The nanobody in these designs covers a patch of holo-[acyl-carrier-protein] synthase from Pseudomonadota made up of a short helix and the strands on either side. The helix presents small and hydrophobic side chains alongside basic ones, and the strand leading into it carries exposed arginines.

Target sequence: MIFGIGTDLVCVARIQSNLDRFGDRFARRILNQEEFKEYQSNKRKPYFLAKRFAAKEAAAKAMGTGFSDGIGMQQISVINNKRGQPRLRFEAKALAFIRAQDIVASHLSISDERDHAIAFVTLEKP

Starting nanobody: QVQLQESGGGLVQAGGSLRLSCAASGSTLSDYLAGWYRQAPGKEREFVATIITDGYTFYADSVKGRFTISRDNAKNTVYLQMNSLKPEDTAVYYCAVTPLSVEPSVGANKYWGQGTQVTVSS

This is the structural model for those sequences.
Amino acid sequence: MIFGIGTDLVCVARIQSNLDRFGDRFARRILNQEEFKEYQSNKRKPYFLAKRFAAKEAAAKAMGTGFSDGIGMQQISVINNKRGQPRLRFEAKALAFIRAQDIVASHLSISDERDHAIAFVTLEKP
Amino acid sequence: QVQLQESGGGLVQAGGSLRLSCAASGSTLSDYLAGWYRQAPGKEREFVATIITDGYTFYADSVKGRFTISRDNAKNTVYLQMNSLKPEDTAVYYCAVTPLSVEPSVGANKYWGQGTQVTVSS
């Protein structure tokens, strides 16, 4: 059963502008420590960050919470499985919410085109 | 490997109170997100409460204001204080733990206790 769905469309130029203005502090607000290490070695930082921002926003929309009640972007991370597919990892208050709502699966798809990144999240309950 | 043992269940009249305990061995509870679940006869197991490492708690809507989850890291034990009990709280109560970060998708709780029966008479 679908618990919720969420999508988010992100302008890469806006991400680039924030990176130009605030540097890595902007990225640290979005990324957890493991993701930030990956970001630092990435050769296309604005695209990397745009995709991660879109994925986390889409996840929060699918949850129906946004980033409220102590749920923050760093608690919802994107990891890749061995086949390179992006997956969501939940921790802290975001994970507590997932368990409280009996959400048993998450699905993430990310796409980007020259100027934008888009993410799509579905969350399933039994 | 973590082993969980619940205790404190029993028969109680509606409006009464019980305190459940979940003692962990084989690993430290602070390495896990701990929670309580329950299963009534003929129903699916449902979430009751969870506590994270920093002490933040989440509750099912049906138990908010009546149940309190807590943790004693020195005793490696999680508690569920159940007040104002109702007949619909009758169930087997399970303690469960999951890793603090769940890869690569939302997973089930990794370790479960054997359960303790709570029966609330009207």

All structures and changes in binding described here come from computation, with nothing measured in the lab. Residues are numbered sequentially along each chain, not by an antibody scheme. Every change is to the nanobody, and each variant is built on and compared with the incumbent, the best design so far.

What does F58I do in CDR2, where the phenylalanine lies against A96, F97 and A100 of the target helix?

Result: The modelled interface improves, and F58I is carried forward. Isoleucine keeps only the contact with target A96. The shorter contact list does not explain the gain, though a compact, branched side chain may sit more comfortably against the helix than a ring.

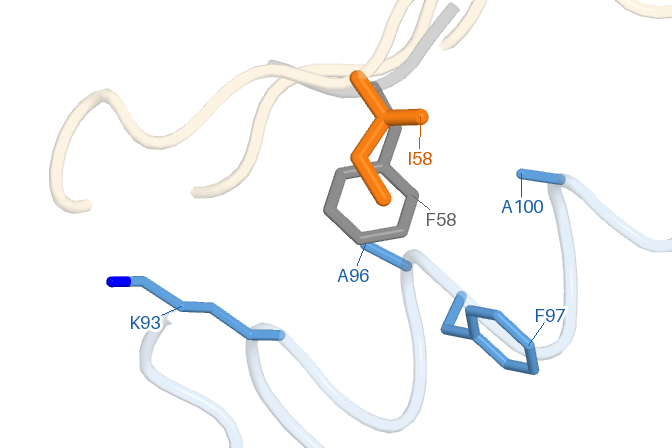
F58I is shown near target K93, A96, F97 and A100, with the old side chain gray, the new one orange and target residues blue. In every panel, a dashed line is a polar contact in that particular model; the text follows the consensus of the predictions, so the two can differ.

In CDR3, E103 rests against target I79. How does the shorter acid of E103D fare?

Result: This change is predicted to boost binding and joins the incumbent. D103 forms a salt bridge with target R87. Nearby, binder S101 gains a backbone hydrogen bond to target R89, and binder S105 gains hydrogen bonds to target R87 and the S106 backbone, although binder P104 leaves target S106. The shorter reach probably places the charge where it helps seat the whole loop.

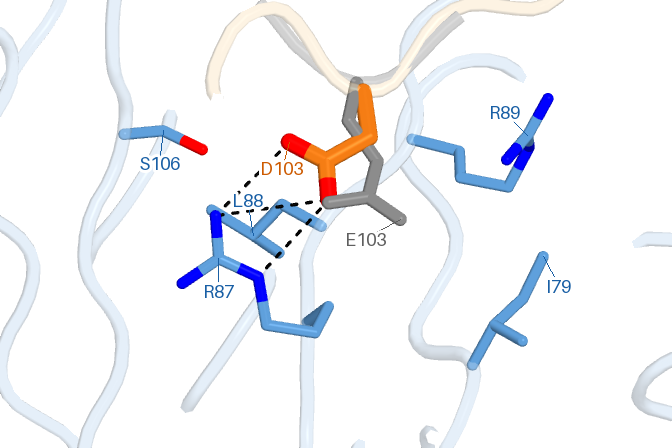
E103D is shown with target I79, R87, R89 and S106.

Binder S105 makes those hydrogen bonds to target R87 and S106 and also touches A105. What happens with S105Y?

Result: Predicted binding is greatly reduced. The tyrosine only grazes target V104. Some contacts appear elsewhere, but the D103 salt bridge is lost, as are the backbone hydrogen bonds from binder S101 and V102 to the target strand. The ring seems too large for this spot and likely pushes CDR3 out of place.

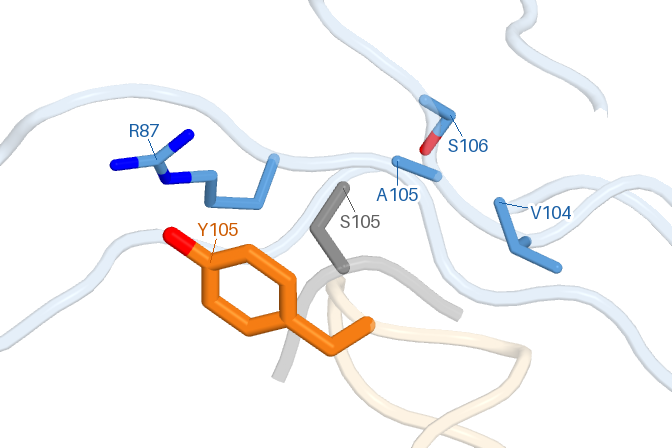
S105Y is shown with target R87, V104, A105 and S106.

What about T50D/L100N? In CDR2, T50 contacts target A96, while L100 in CDR3 merely brushes target F90, E91, A92 and L95.

Result: The pair is computed to be unfavorable. D50 makes a salt bridge with target R99, and N100 stays as peripheral as the leucine. The cost of burying an acid beside the helix may outweigh the new bridge, but either change could be responsible.

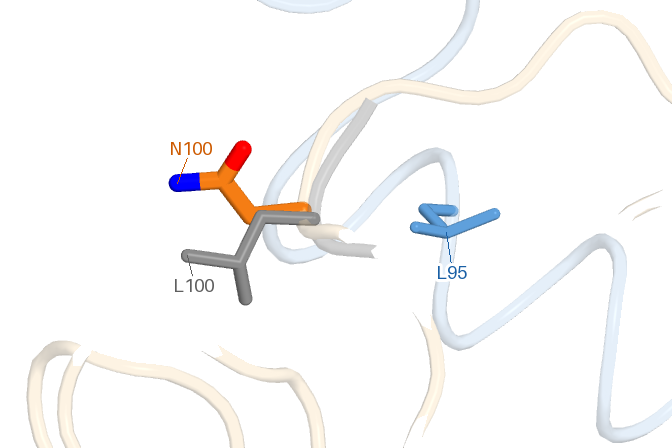
The L100N change is shown beside target L95.

L33 in CDR1 sits against target L95 and A96. What does L33I/L100N do, combining a change there with the same asparagine at the lightly touching position 100?

Result: The modelled interface deteriorates sharply. I33 holds on to target L95 but loses A96, while N100 still makes only glancing contact. Branching closer to the backbone may spoil the fit at 33, although the two changes are not separated here.

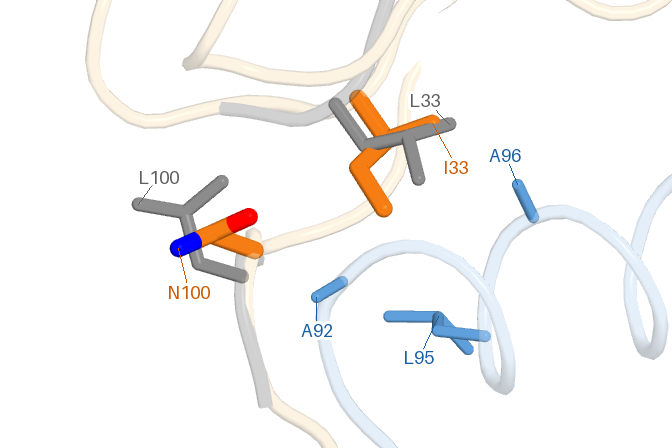
L33I and L100N are shown with target A92, L95 and A96.

S101 in CDR3 hydrogen-bonds to target R89 through both its backbone and its side chain. What is the effect of S101Y?

Result: A large loss of binding is predicted. The variant has no reliable docked position, so its contacts cannot be read. A plausible cause is that tyrosine cannot reproduce the serine's short hydrogen bond so close to the target strand.

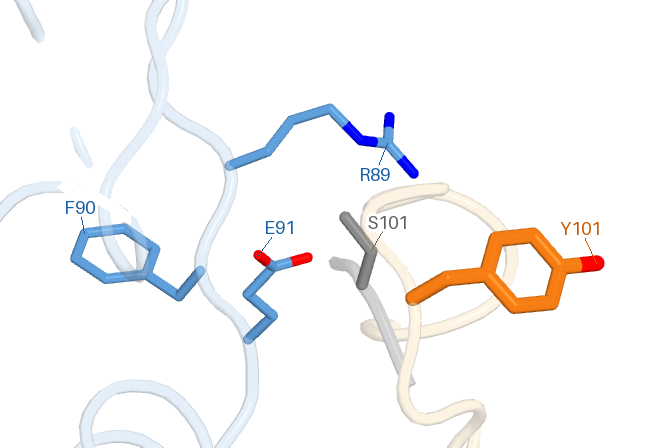
The S101Y variant, laid onto the earlier design's pose, is shown with target R89, F90 and E91.

How does S101N/D103E compare, altering both the serine bonded to target R89 and the aspartate paired with target R87?

Result: It is computed to be strongly unfavorable, and where the nanobody sits becomes uncertain. Restoring glutamate presumably gives back the earlier gain, but the F58I design docked with E103 in place. That points to asparagine as the further problem, suggesting that polarity alone is not enough at 101.

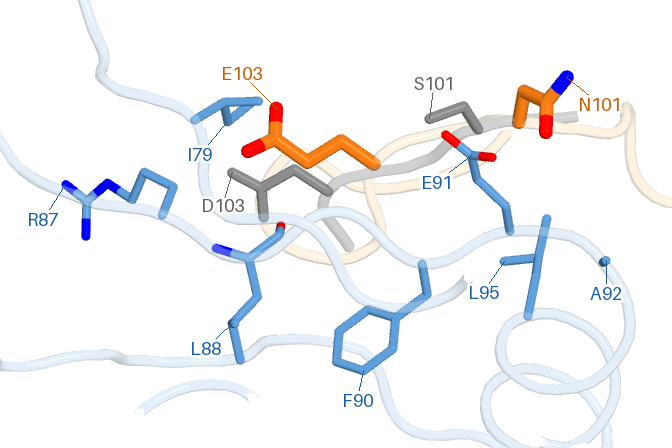
S101N and D103E are shown with target I79, R87, L88 and F90.

Y56 in CDR2 leans on target K93, near the start of the helix. Where does Y56T lead?

Result: Predicted binding falls steeply, and no dependable binding arrangement emerges. An aromatic ring can lie along the hydrocarbon stem of a lysine, and threonine is probably too short to do the same.

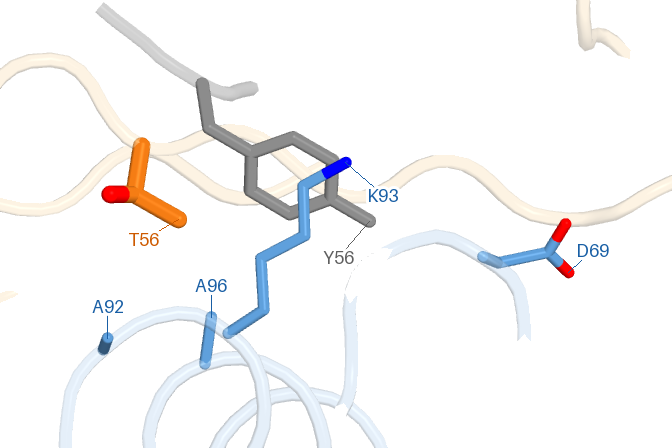
Y56T is shown with target D69, A92, K93 and A96.

In the incumbent, I58 touches target A96 and A100. What comes of I58A?

Result: The change is predicted to diminish binding severely, leaving the placement of the nanobody in doubt. The target's alanines offer little bulk, so the binder presumably has to supply it. Of the residues tried here, isoleucine appears to fill the space best, with phenylalanine workable and alanine too small.

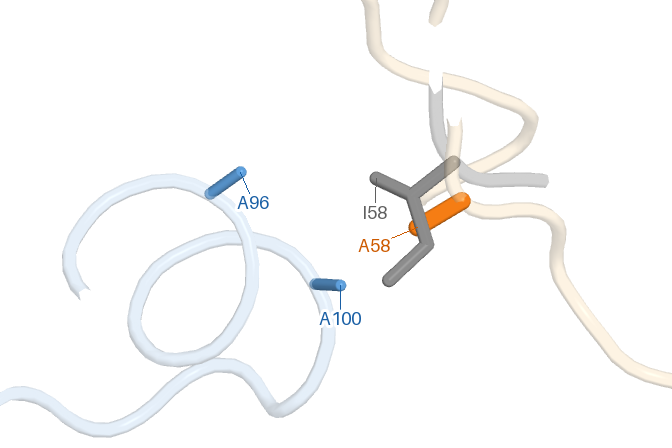
I58A is shown with target A96 and A100.

What does S101I do to the serine position that hydrogen-bonds with target R89?

Result: Here the modelled interface deteriorates badly. I101 makes no consistent contact with the target, the salt bridge from binder D103 to target R87 disappears, and binder P104 comes away from target I98 and V104. Aromatic, amide and aliphatic replacements have all fared poorly, which suggests that the site needs serine's small size together with its hydroxyl.

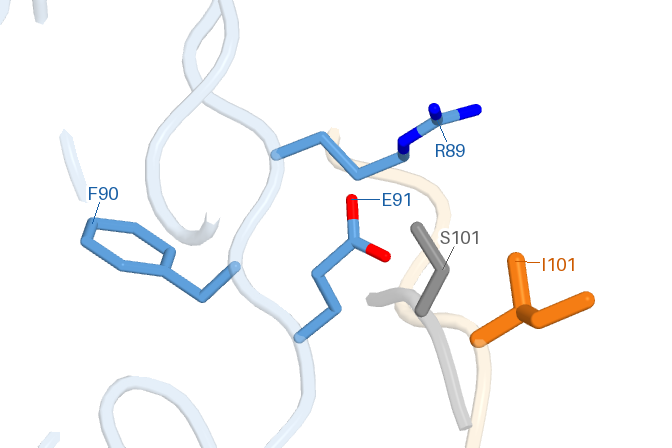
S101I is shown with target R89, F90 and E91.

K110 in CDR3 lies against target R99, bringing two positive charges close together. How does K110L fare?

Result: Predicted binding is greatly improved, and this variant becomes the incumbent. Leucine still packs against target R99. The likely benefit is that the repulsion is gone while the contact with the arginine remains.

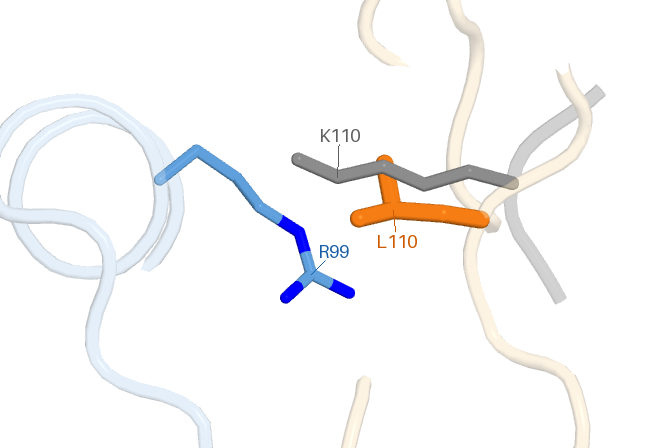
K110L is shown beside target R99.

What follows from T50I/L110V, given that T50 touches target A96 and L110 touches target R99?

Result: The pair is computed to be favorable, and both changes are kept. I50 spans target A96, R99 and A100, V110 stays on R99, and the binder's framework residue Y37 gains a hydrogen bond to the R99 backbone. Broader hydrophobic coverage of the helix is a reasonable explanation, but neither change is tested alone.

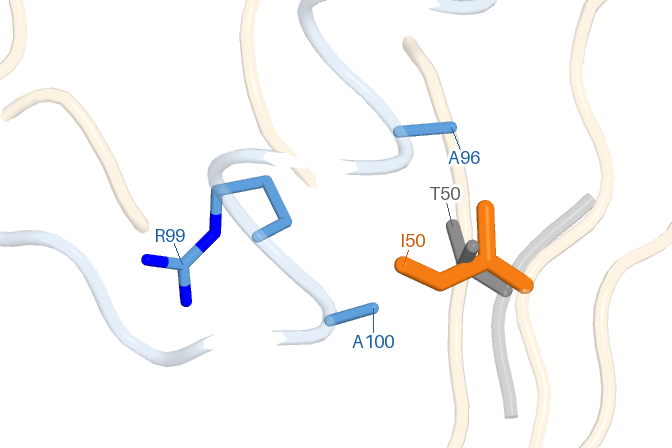
The T50I change is shown with target A96, R99 and A100.

L100 has only glancing contact with target F90, E91, A92 and L95. What is the effect of L100H?

Result: Predicted binding is essentially unchanged, so the incumbent stays. Histidine skims the same residues. This side chain seems to contribute little, which hints, without proving it, that L100N was the lesser factor in the earlier pairs.

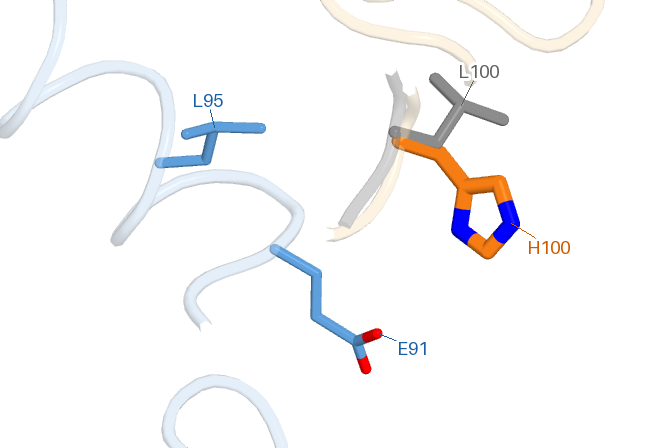
L100H is shown with target E91 and L95.

What happens with L33M/D103P, which replaces the leucine on target L95 and A96 and the aspartate bridging to target R87?

Result: Binding is predicted to diminish greatly, and the nanobody shifts on the target. M33 keeps both helix contacts, whereas P103 has no salt bridge and hardly reaches target L88 and R89. Binder Y37 loses its hydrogen bond, and binder I50 and T98 lose target A100 and L95, respectively. Removing the charge and constraining the loop with proline is a likely cause, though methionine may share the blame.

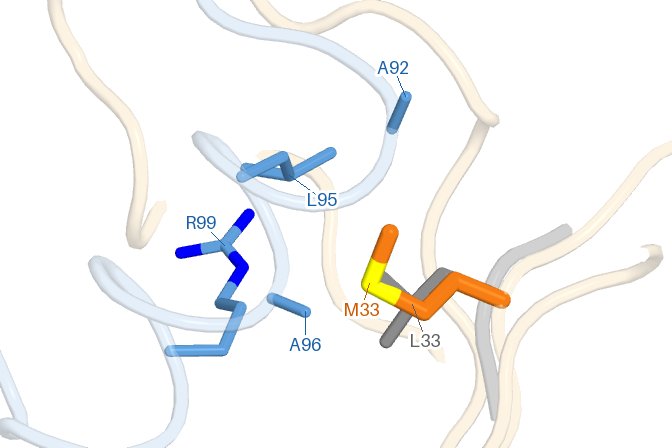
The L33M change is shown with target A92, L95, A96 and R99.

In CDR3, T98 touches target L95 and R99 and hydrogen-bonds to the latter, while S105 bonds to target R87 and the S106 backbone. How does T98S/S105Y compare?

Result: The combination is computed to be highly unfavorable. S98 retains its interactions with target R99 but no longer reaches L95. Y105 trades the serine's hydrogen bonds for contact with target H107, and binder P104 loses target V104. S105Y alone did badly in an earlier incumbent and could account for this, leaving the effect of T98S unknown.

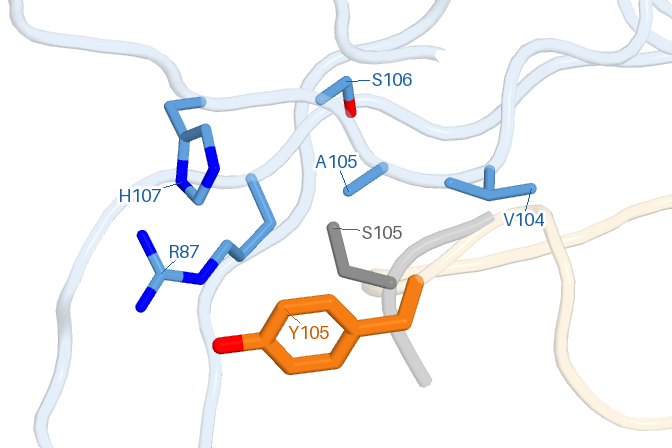
The S105Y change is shown with target R87, S106 and H107.

V102 in CDR3 makes a backbone-to-backbone hydrogen bond with target F90 and rests on target L95. What does V102M do?

Result: Predicted binding drops markedly. Methionine preserves both interactions, and only the contact between binder T98 and target L95 is lost, so the contacts hardly explain the size of the drop. Valine's compact shape and preference for extended backbone may help hold the loop against the strand.

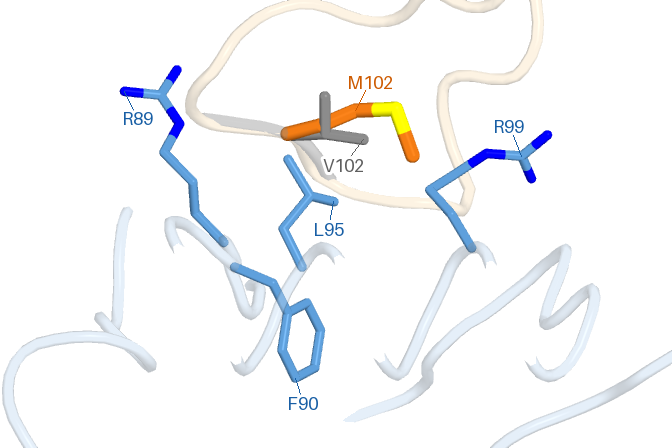
V102M is shown with target R89, F90, L95 and R99.

The best design overall is the T50I/L110V variant, which differs from the start by T50I/F58I/E103D/K110V. Its predicted binding is much improved, and its interface is modelled with confidence.

Final nanobody: QVQLQESGGGLVQAGGSLRLSCAASGSTLSDYLAGWYRQAPGKEREFVAIIITDGYTIYADSVKGRFTISRDNAKNTVYLQMNSLKPEDTAVYYCAVTPLSVDPSVGANVYWGQGTQVTVSS

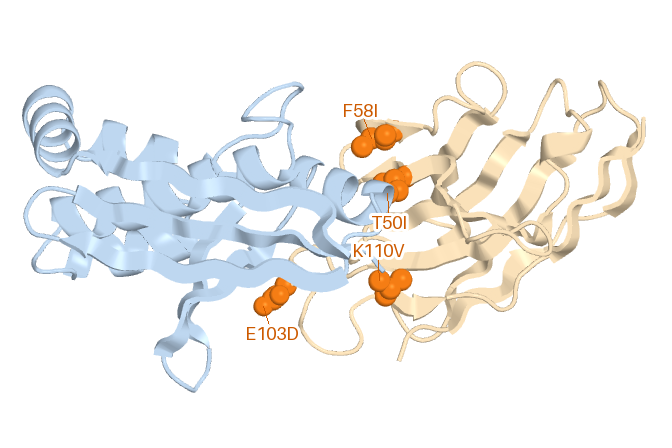
The whole final complex is shown with the target pale blue, the binder pale orange and the side chains that differ from the start as orange spheres.

Along the target helix, the predictions favor medium-sized hydrophobic side chains: binder L33, I50 and I58 around target A96, with the ring of binder Y56 on target K93. Beside target R99, they favor uncharged leucine or valine at binder position 110, accompanied by hydrogen bonds from binder T98 and Y37. Along the target strands, they favor compact CDR3 residues, with S101 bonded to target R89, V102 paired with the target F90 backbone, and D103 and S105 engaging target R87. Binder position 100 appears less demanding, since histidine does about as well as leucine.

The predictions argue against a positive charge next to target R99, larger side chains at binder positions 101, 102 and 105, and trimming 56 to threonine or 58 to alanine. An acid at 50, proline at 103 and replacements for L33 also look unpromising, though these appear only in paired changes.